The target is the phage exclusion lipoprotein Cor from Erwinia rhapontici.

Target sequence: MEILRKSLLILVVVSSASCVTNTPPICHNTAHLSRGDYDIPIFDIRQGVNDKEYRSGSVFGYEWVKRGSFTYTGECDKLAYKVTQ

Starting nanobody, numbered sequentially along the chain: QVQLVESGGGSVQAGGSLRLSCAASGSPLSDYDLGWFRQAPGKEREGVAALWPRLYIKYYADSVKGRFTVSLDNAKNTVYLQMNSLKPEDTALYYCAAAENGDSVDPDPSAFAYWGQGTQVTVSA

Backbone model:
Amino acid sequence: MEILRKSLLILVVVSSASCVTNTPPICHNTAHLSRGDYDIPIFDIRQGVNDKEYRSGSVFGYEWVKRGSFTYTGECDKLAYKVTQ
Amino acid sequence: QVQLVESGGGSVQAGGSLRLSCAASGSPLSDYDLGWFRQAPGKEREGVAALWPRLYIKYYADSVKGRFTVSLDNAKNTVYLQMNSLKPEDTALYYCAAAENGDSVDPDPSAFAYWGQGTQVTVSA
């Protein structure tokens, strides 16, 4: 339990000593992980196959993250409404 | 390399608010992983909130979620902890901490190398 939570957090490694993180995020979503709540930067929003997807950089190890990975998306959903409509 | 000085602690009644400040000298805090920790008598030091400026990530422990906010003012080279809706359980010595490496988002005290002296927060019922 504690070991798994620490290991999971350690594996959230920014692959990006890269310039990609120079651009400020447009909003934040909340993810509840083993250590607690993390405010995760979102850099873009798109409509996926079943639901919205959020570009969170390398925090989750992939570019586009499904809405279900977050416990709160209210801030970003307001922007997605304004941007896509 | 970086030196940290906390301020803003004090006594307040439950439900009140305090803002802690951690001013840094020697290096820009935007180049560091930053954390607020607390330790009550007889307990282990625990992470309260953290900020990874390079990654735009913030962390909050479950016990303070929705009540505390961490922020960084680059112009003043100061990290803040805004504490609202304070409870007697928040009574502790609060520490500001920094780490040079940004390879992980680990809020554990062992991940941080530079520490301030601490500032006392006391919340009375």

All structures and binding effects described here are computed predictions, not measurements.

The first mutant, Y56Q, ranks worse than the starting nanobody, which remains the template. In the binder's CDR2, Y56 lies against Cor's P24, P25 and P41 and makes a backbone hydrogen bond to Cor's H28. With glutamine, the complex cannot be modelled reliably. Aromatic rings stack well on prolines, so losing the ring is the likely cause.

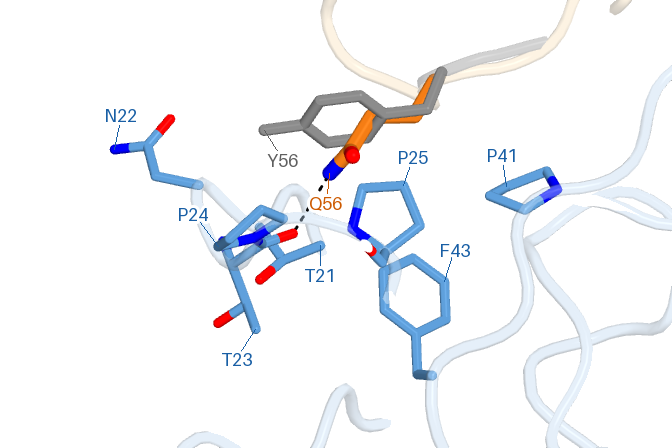
Y56Q beside target P24, P25 and P41, with the old side chain gray, the new one orange and target residues blue. Throughout, dashed lines are the polar contacts of just the one model drawn; the description keeps to bonds found in a majority of the models.

Y59Q+D103L+D108M is predicted to be harmful. The binder's Y59, in CDR2, rests on target R35, G36 and Y38 and hydrogen-bonds to the R35 backbone, whereas the two CDR3 aspartates only graze Cor. Removing the tyrosine is thus the main suspect, but the mutant's placement is uncertain and the changes cannot be separated.

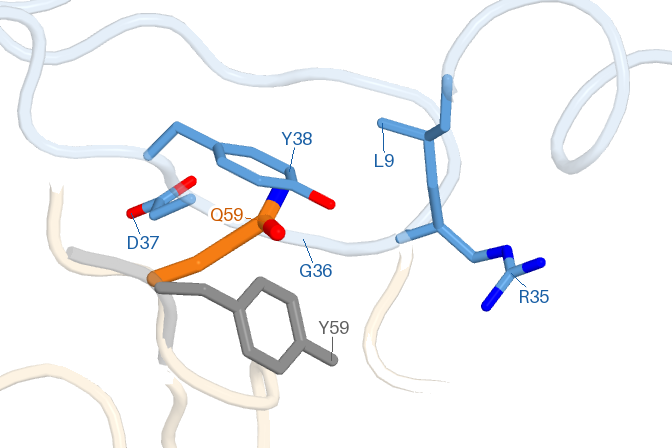
Y59Q overlaid on the template's pose, near target R35, G36 and Y38.

L55V+D103L gives a poorer predicted binder. Both positions face target V14, which L55 contacts and D103 just brushes. Valine shortens one side chain and leucine removes the other's charge, but with no dependable pose for the mutant, the contacts do not explain the loss.

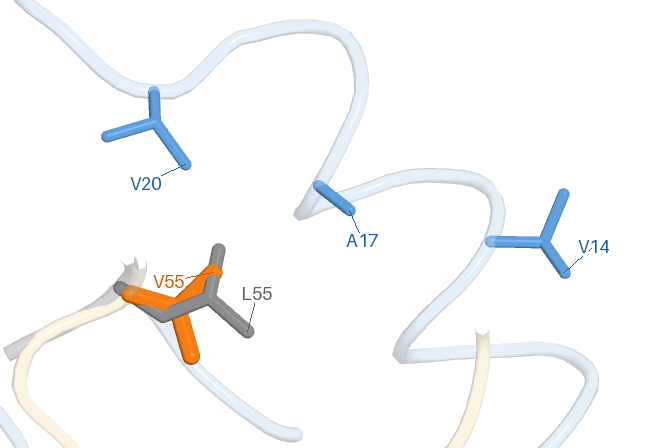
L55V with target V14, A17 and V20.

With I57T+Y59W, the modelled interaction gets much stronger, and this mutant becomes the template. The binder's I57 lay against target P41 and V59; threonine instead meets target S58 and hydrogen-bonds to it. W59 keeps the tyrosine's contacts with target R35, G36 and Y38, including the bond to the R35 backbone. A small polar partner for serine and a broader ring over glycine could each help, and neither can take sole credit.

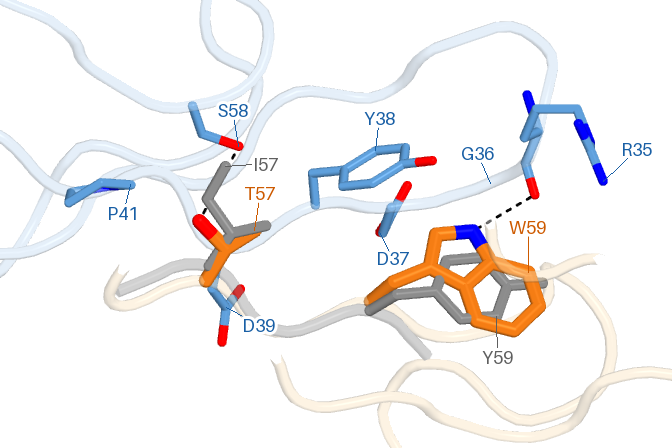
I57T and Y59W among target R35, G36, Y38, P41 and S58.

L55I+K58R+V105F ranks worse. The binder's I55 stays at the fringe, and R58 adds a salt bridge to target D39 while keeping the backbone pairing with it. In CDR3, F105 retains a backbone bond to target Y38, but its packing shifts from Cor's Y38 and V59 to S58 and V59. Leaving the tyrosine may cost more than the salt bridge returns.

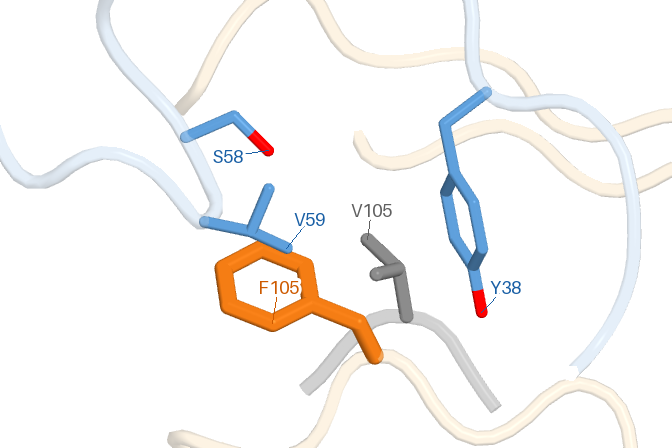
V105F beside target Y38, S58 and V59.

W59F+P107S is predicted to be harmless but no improvement, so the template stays. F59 still covers target G36 and Y38, though it loses the hydrogen bond and packing with target R35. S107 gives up the proline's contact with that arginine, and the binder's V105 loses its bond to target Y38. The R35 contacts therefore seem dispensable here.

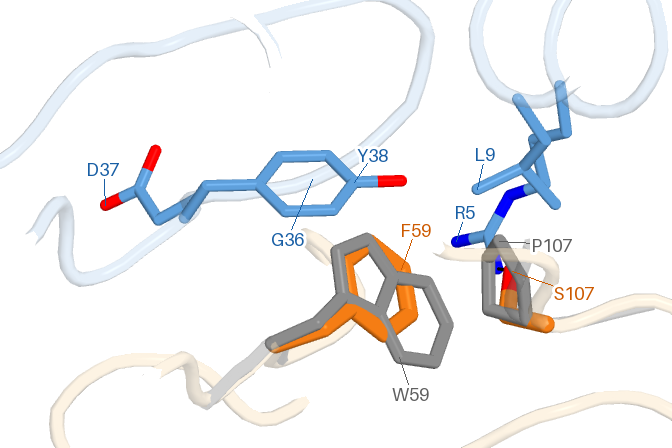
W59F and P107S near target G36, D37 and Y38, with the template overlaid on the mutant's pose.

W59T alone makes a far poorer predicted binder, with no reliable placement on Cor. Threonine is probably too small to cover target R35, G36 and Y38 as tryptophan does. Since phenylalanine is tolerated in the previous mutant, the ring appears to matter more than the ability to hydrogen-bond.

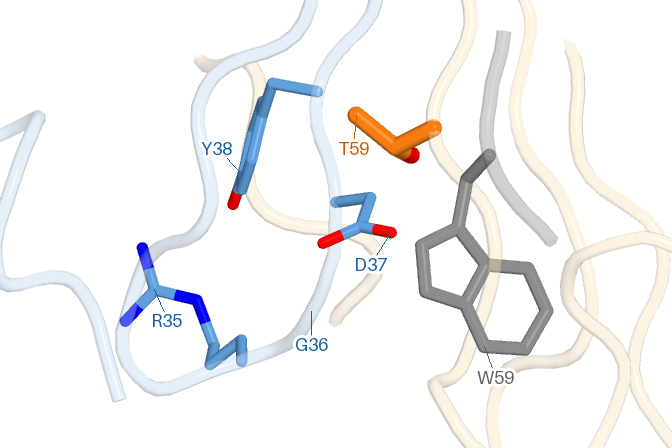
W59T with target R35, G36, D37 and Y38.

N101Q+S104Y+V105P ranks better, and all three CDR3 changes enter the template. Y104 reaches target V59, where serine had no lasting contact. P105 preserves the valine's packing on target Y38 and V59 and its backbone bond to Y38, while position 101 stays off the interface. The binder's T57 now also touches target Y38. The added aromatic contact and a loop stiffened by proline are plausible contributors, though neither is isolated.

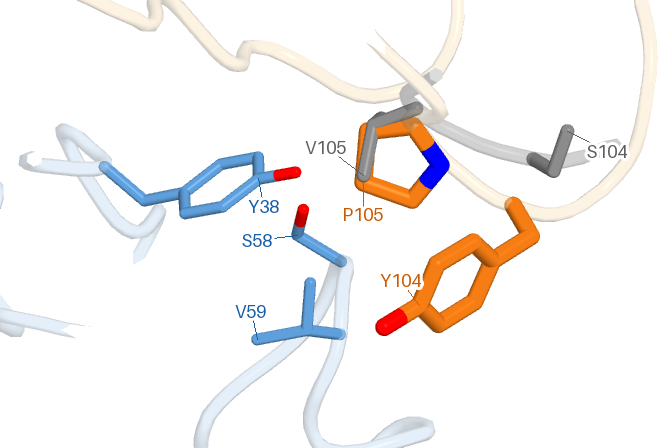
S104Y and V105P beside target Y38, S58 and V59.

Y56L is predicted to be very harmful. Leucine keeps target P25 and P41 and reaches F43, but loses target P24 and the hydrogen bonds to Cor's H28 and N22 backbone. The binder's T57 also leaves target Y38. Hydrophobicity alone seems insufficient: a branched side chain apparently cannot stand in for a flat ring across these prolines.

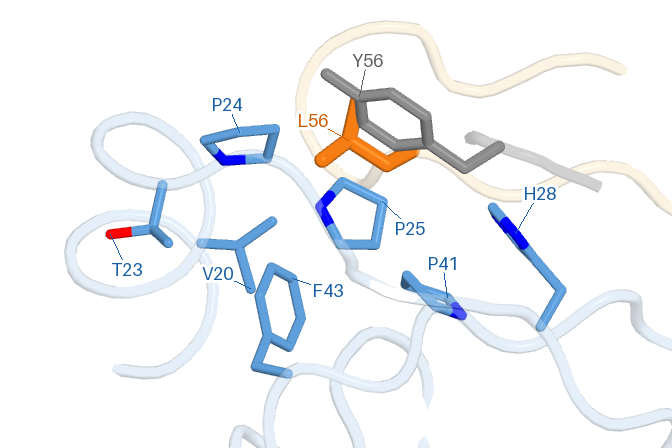
Y56L among target P24, P25, H28, P41 and F43.

For L55W+T57V+W59Y, the modelled interaction gets much weaker, and no trustworthy pose emerges. Valine resembles threonine in shape but has no hydroxyl to offer target S58. Tyrosine shrinks the ring over target G36 and Y38, and tryptophan adds bulk where the binder's L55 hardly met Cor. Any of these could contribute.

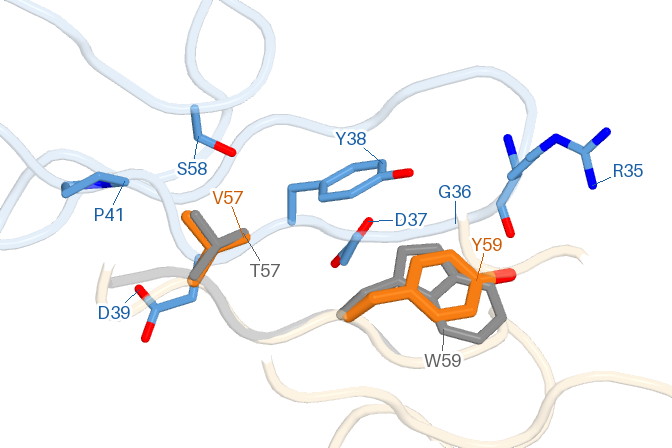
T57V and W59Y overlaid on the template's pose, with target G36, Y38 and S58.

W59E+Y104W ranks far worse and cannot be placed with confidence. Glutamate replaces the ring covering target R35, G36 and Y38 with a negative charge near target D37. Given the W59T result, that could account for the loss, leaving open whether W104 would suit target V59.

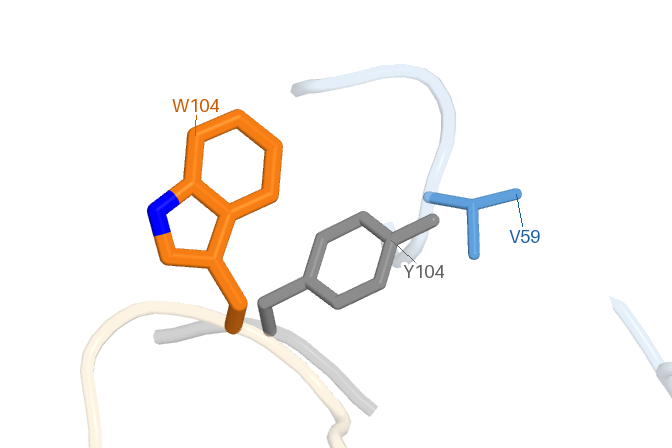
Y104W overlaid on the template's pose, beside target V59.

L55F+Y104M+D108K is a much poorer predicted binder. It enlarges a peripheral residue, swaps the ring on target V59 for a flexible chain, and puts a positive charge near target R35. Lost packing and charge repulsion are both possible, but the mutant's pose is too uncertain to tell.

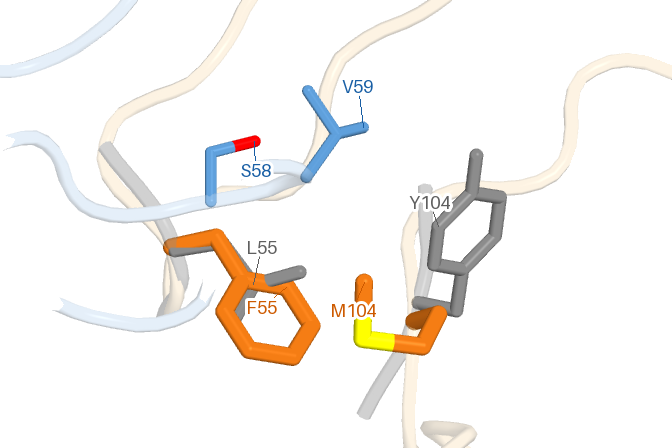
L55F and Y104M with target S58 and V59.

Y56W is predicted to be helpful and is carried into the template. Tryptophan keeps the contacts with target P24, P25 and P41 and the backbone bond to target H28, while giving up the bond to Cor's N22 backbone. Elsewhere, the binder's W59 gains a hydrogen bond to the target's L33 backbone, its D62 meets target H32, and its P107 meets target S34. The larger ring may both cover the prolines better and subtly reseat the nanobody.

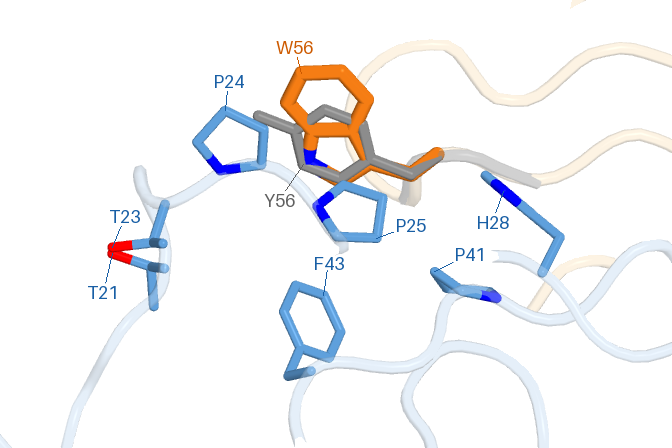
Y56W among target P24, P25, H28 and P41.

Y104Q+P105W greatly weakens the modelled interaction. Q104 no longer holds target V59, although W105 keeps the proline's contacts and adds target S58. The binder's W56 gains target F43, but its T57, W59 and D62 lose contacts with Cor's Y38, L33 and H32, respectively. Bulk at 105 may shift the binder, and the missing ring at 104 may compound the loss.

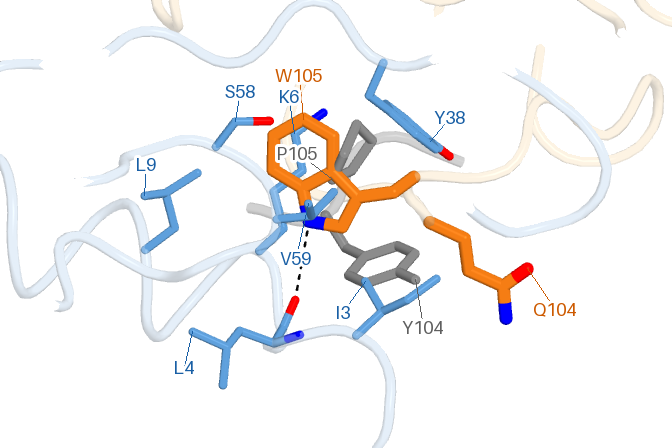
Y104Q and P105W near target Y38, S58 and V59, with the template overlaid on the mutant's pose.

W56S ranks worse. Serine retains target P25, P41 and the backbone bond to H28, but loses target P24, as leucine did. The binder's W59 moves its hydrogen bond from Cor's L33 to R35, its T57 leaves target Y38, and its D62 loses a bond to target H32. A salt bridge from binder D106 to target R35 does not make up the difference. The ring at 56 seems to support contacts well beyond its own.

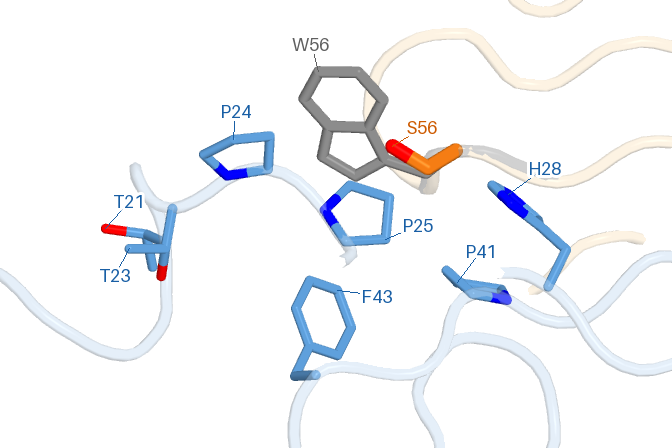
W56S with target P24, P25, H28 and P41.

W56M+W59T+Y104I is predicted to be highly harmful and leaves no credible pose. It removes the rings facing Cor's prolines, its G36 to Y38 stretch and its V59 all at once. W59T was very damaging alone, so the individual effects of methionine and isoleucine remain unknown.

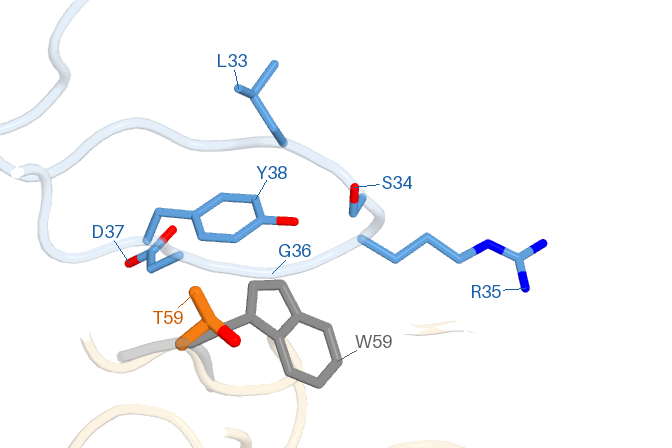
W59T overlaid on the template's pose, beside target L33 through Y38.

L55F+W59Y+P109E yields a poorer predicted binder. F55 gains packing on target S58, and position 109 stays out of steady contact. Y59 keeps target G36 and Y38 but leaves D37 and bonds to the backbone of Cor's S34 instead of L33, while the binder's P107 loses target S34. Tyrosine may fit this stretch less well than tryptophan, though the accompanying changes cloud the comparison.

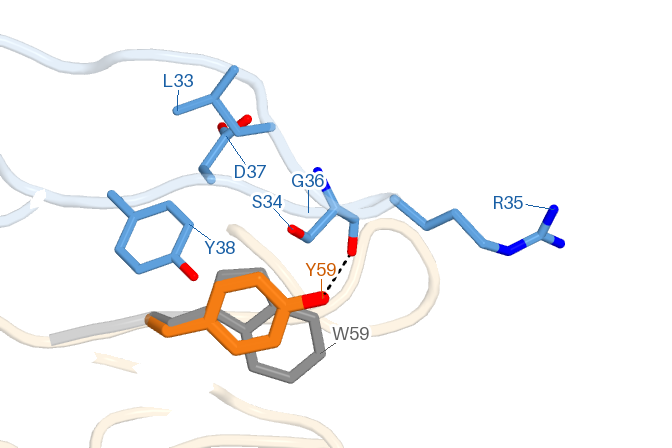
W59Y beside target L33 through Y38, with the template overlaid on the mutant's pose.

The modelled interaction gets weaker with W52F+K58H. The smaller F52 loses the tryptophan's contact with target Y38. H58 still packs and pairs backbones with target D39, but drops a further hydrogen bond to it. The binder's W59 and D106 engage target R35, while W59 loses target L33 and the binder's D62 loses contacts with target H32 and R35. Either change could drive this rearrangement.

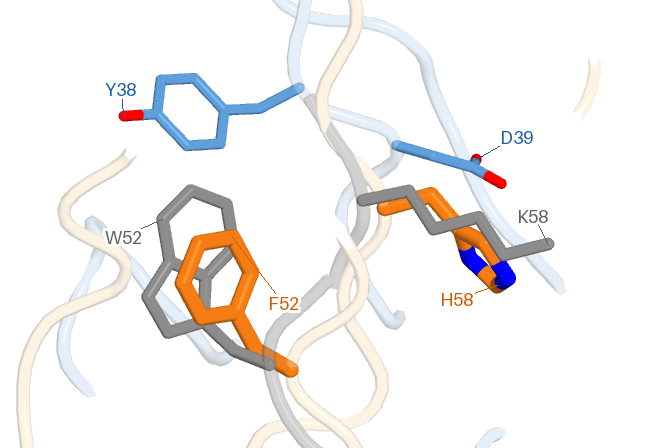
W52F and K58H with target Y38 and D39.

P107G+S110D ranks far worse. Glycine loses the proline's contact with target S34, and position 110 has no stable contact before or after. The binder's W59 and D106 again turn to target R35, as links from T57, W59 and D62 to Cor's Y38, L33 and H32 disappear. A more flexible CDR3 is a plausible cause, though the added charge cannot be excluded.

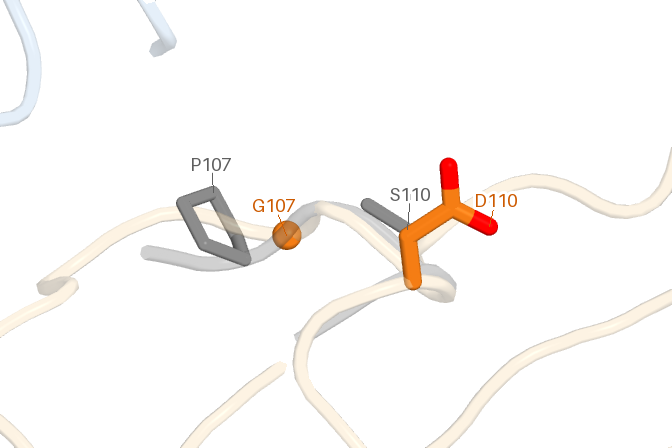
P107G and S110D, with the template overlaid on the mutant's pose.

The best design overall is I57T+Y59W+N101Q+S104Y+V105P+Y56W. It ranks far better than the starting nanobody, and its interface is predicted with confidence.

Final sequence: QVQLVESGGGSVQAGGSLRLSCAASGSPLSDYDLGWFRQAPGKEREGVAALWPRLWTKWYADSVKGRFTVSLDNAKNTVYLQMNSLKPEDTALYYCAAAEQGDYPDPDPSAFAYWGQGTQVTVSA

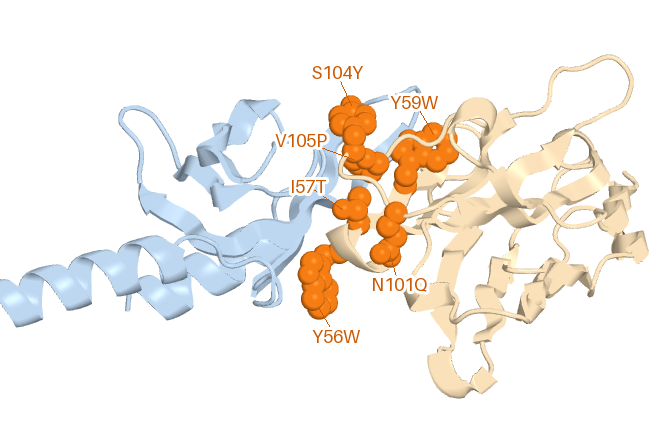
The final complex, with Cor pale blue, the binder pale orange and side chains that differ from the start as orange spheres.

The predictions favor a binder anchored by large aromatic side chains in CDR2. Tryptophan does best at 56, across Cor's P24, P25 and P41. Position 59 needs a ring over target G36 and Y38, with tryptophan in the best design and phenylalanine tolerated in one combination. Between them, the small polar T57 suits target S58. These sit within contacts present from the start: binder W52 on target Y38, the backbones of binder K58 and Y60 paired with target D39 and D37, and a salt bridge from binder K65 to target D37. In CDR3, the favored arrangement is tyrosine at 104 against target V59, with compact prolines at 105 and 107, although that evidence comes from combined changes.

The predictions argue most clearly against non-aromatic residues at 56 or 59. Mutants that include bulky rings at 105, glycine at 107 or replacements for L55 also fare worse, always alongside other changes. Extra salt bridges to Cor's R35 or D39 do not appear to repay lost packing around its prolines and Y38.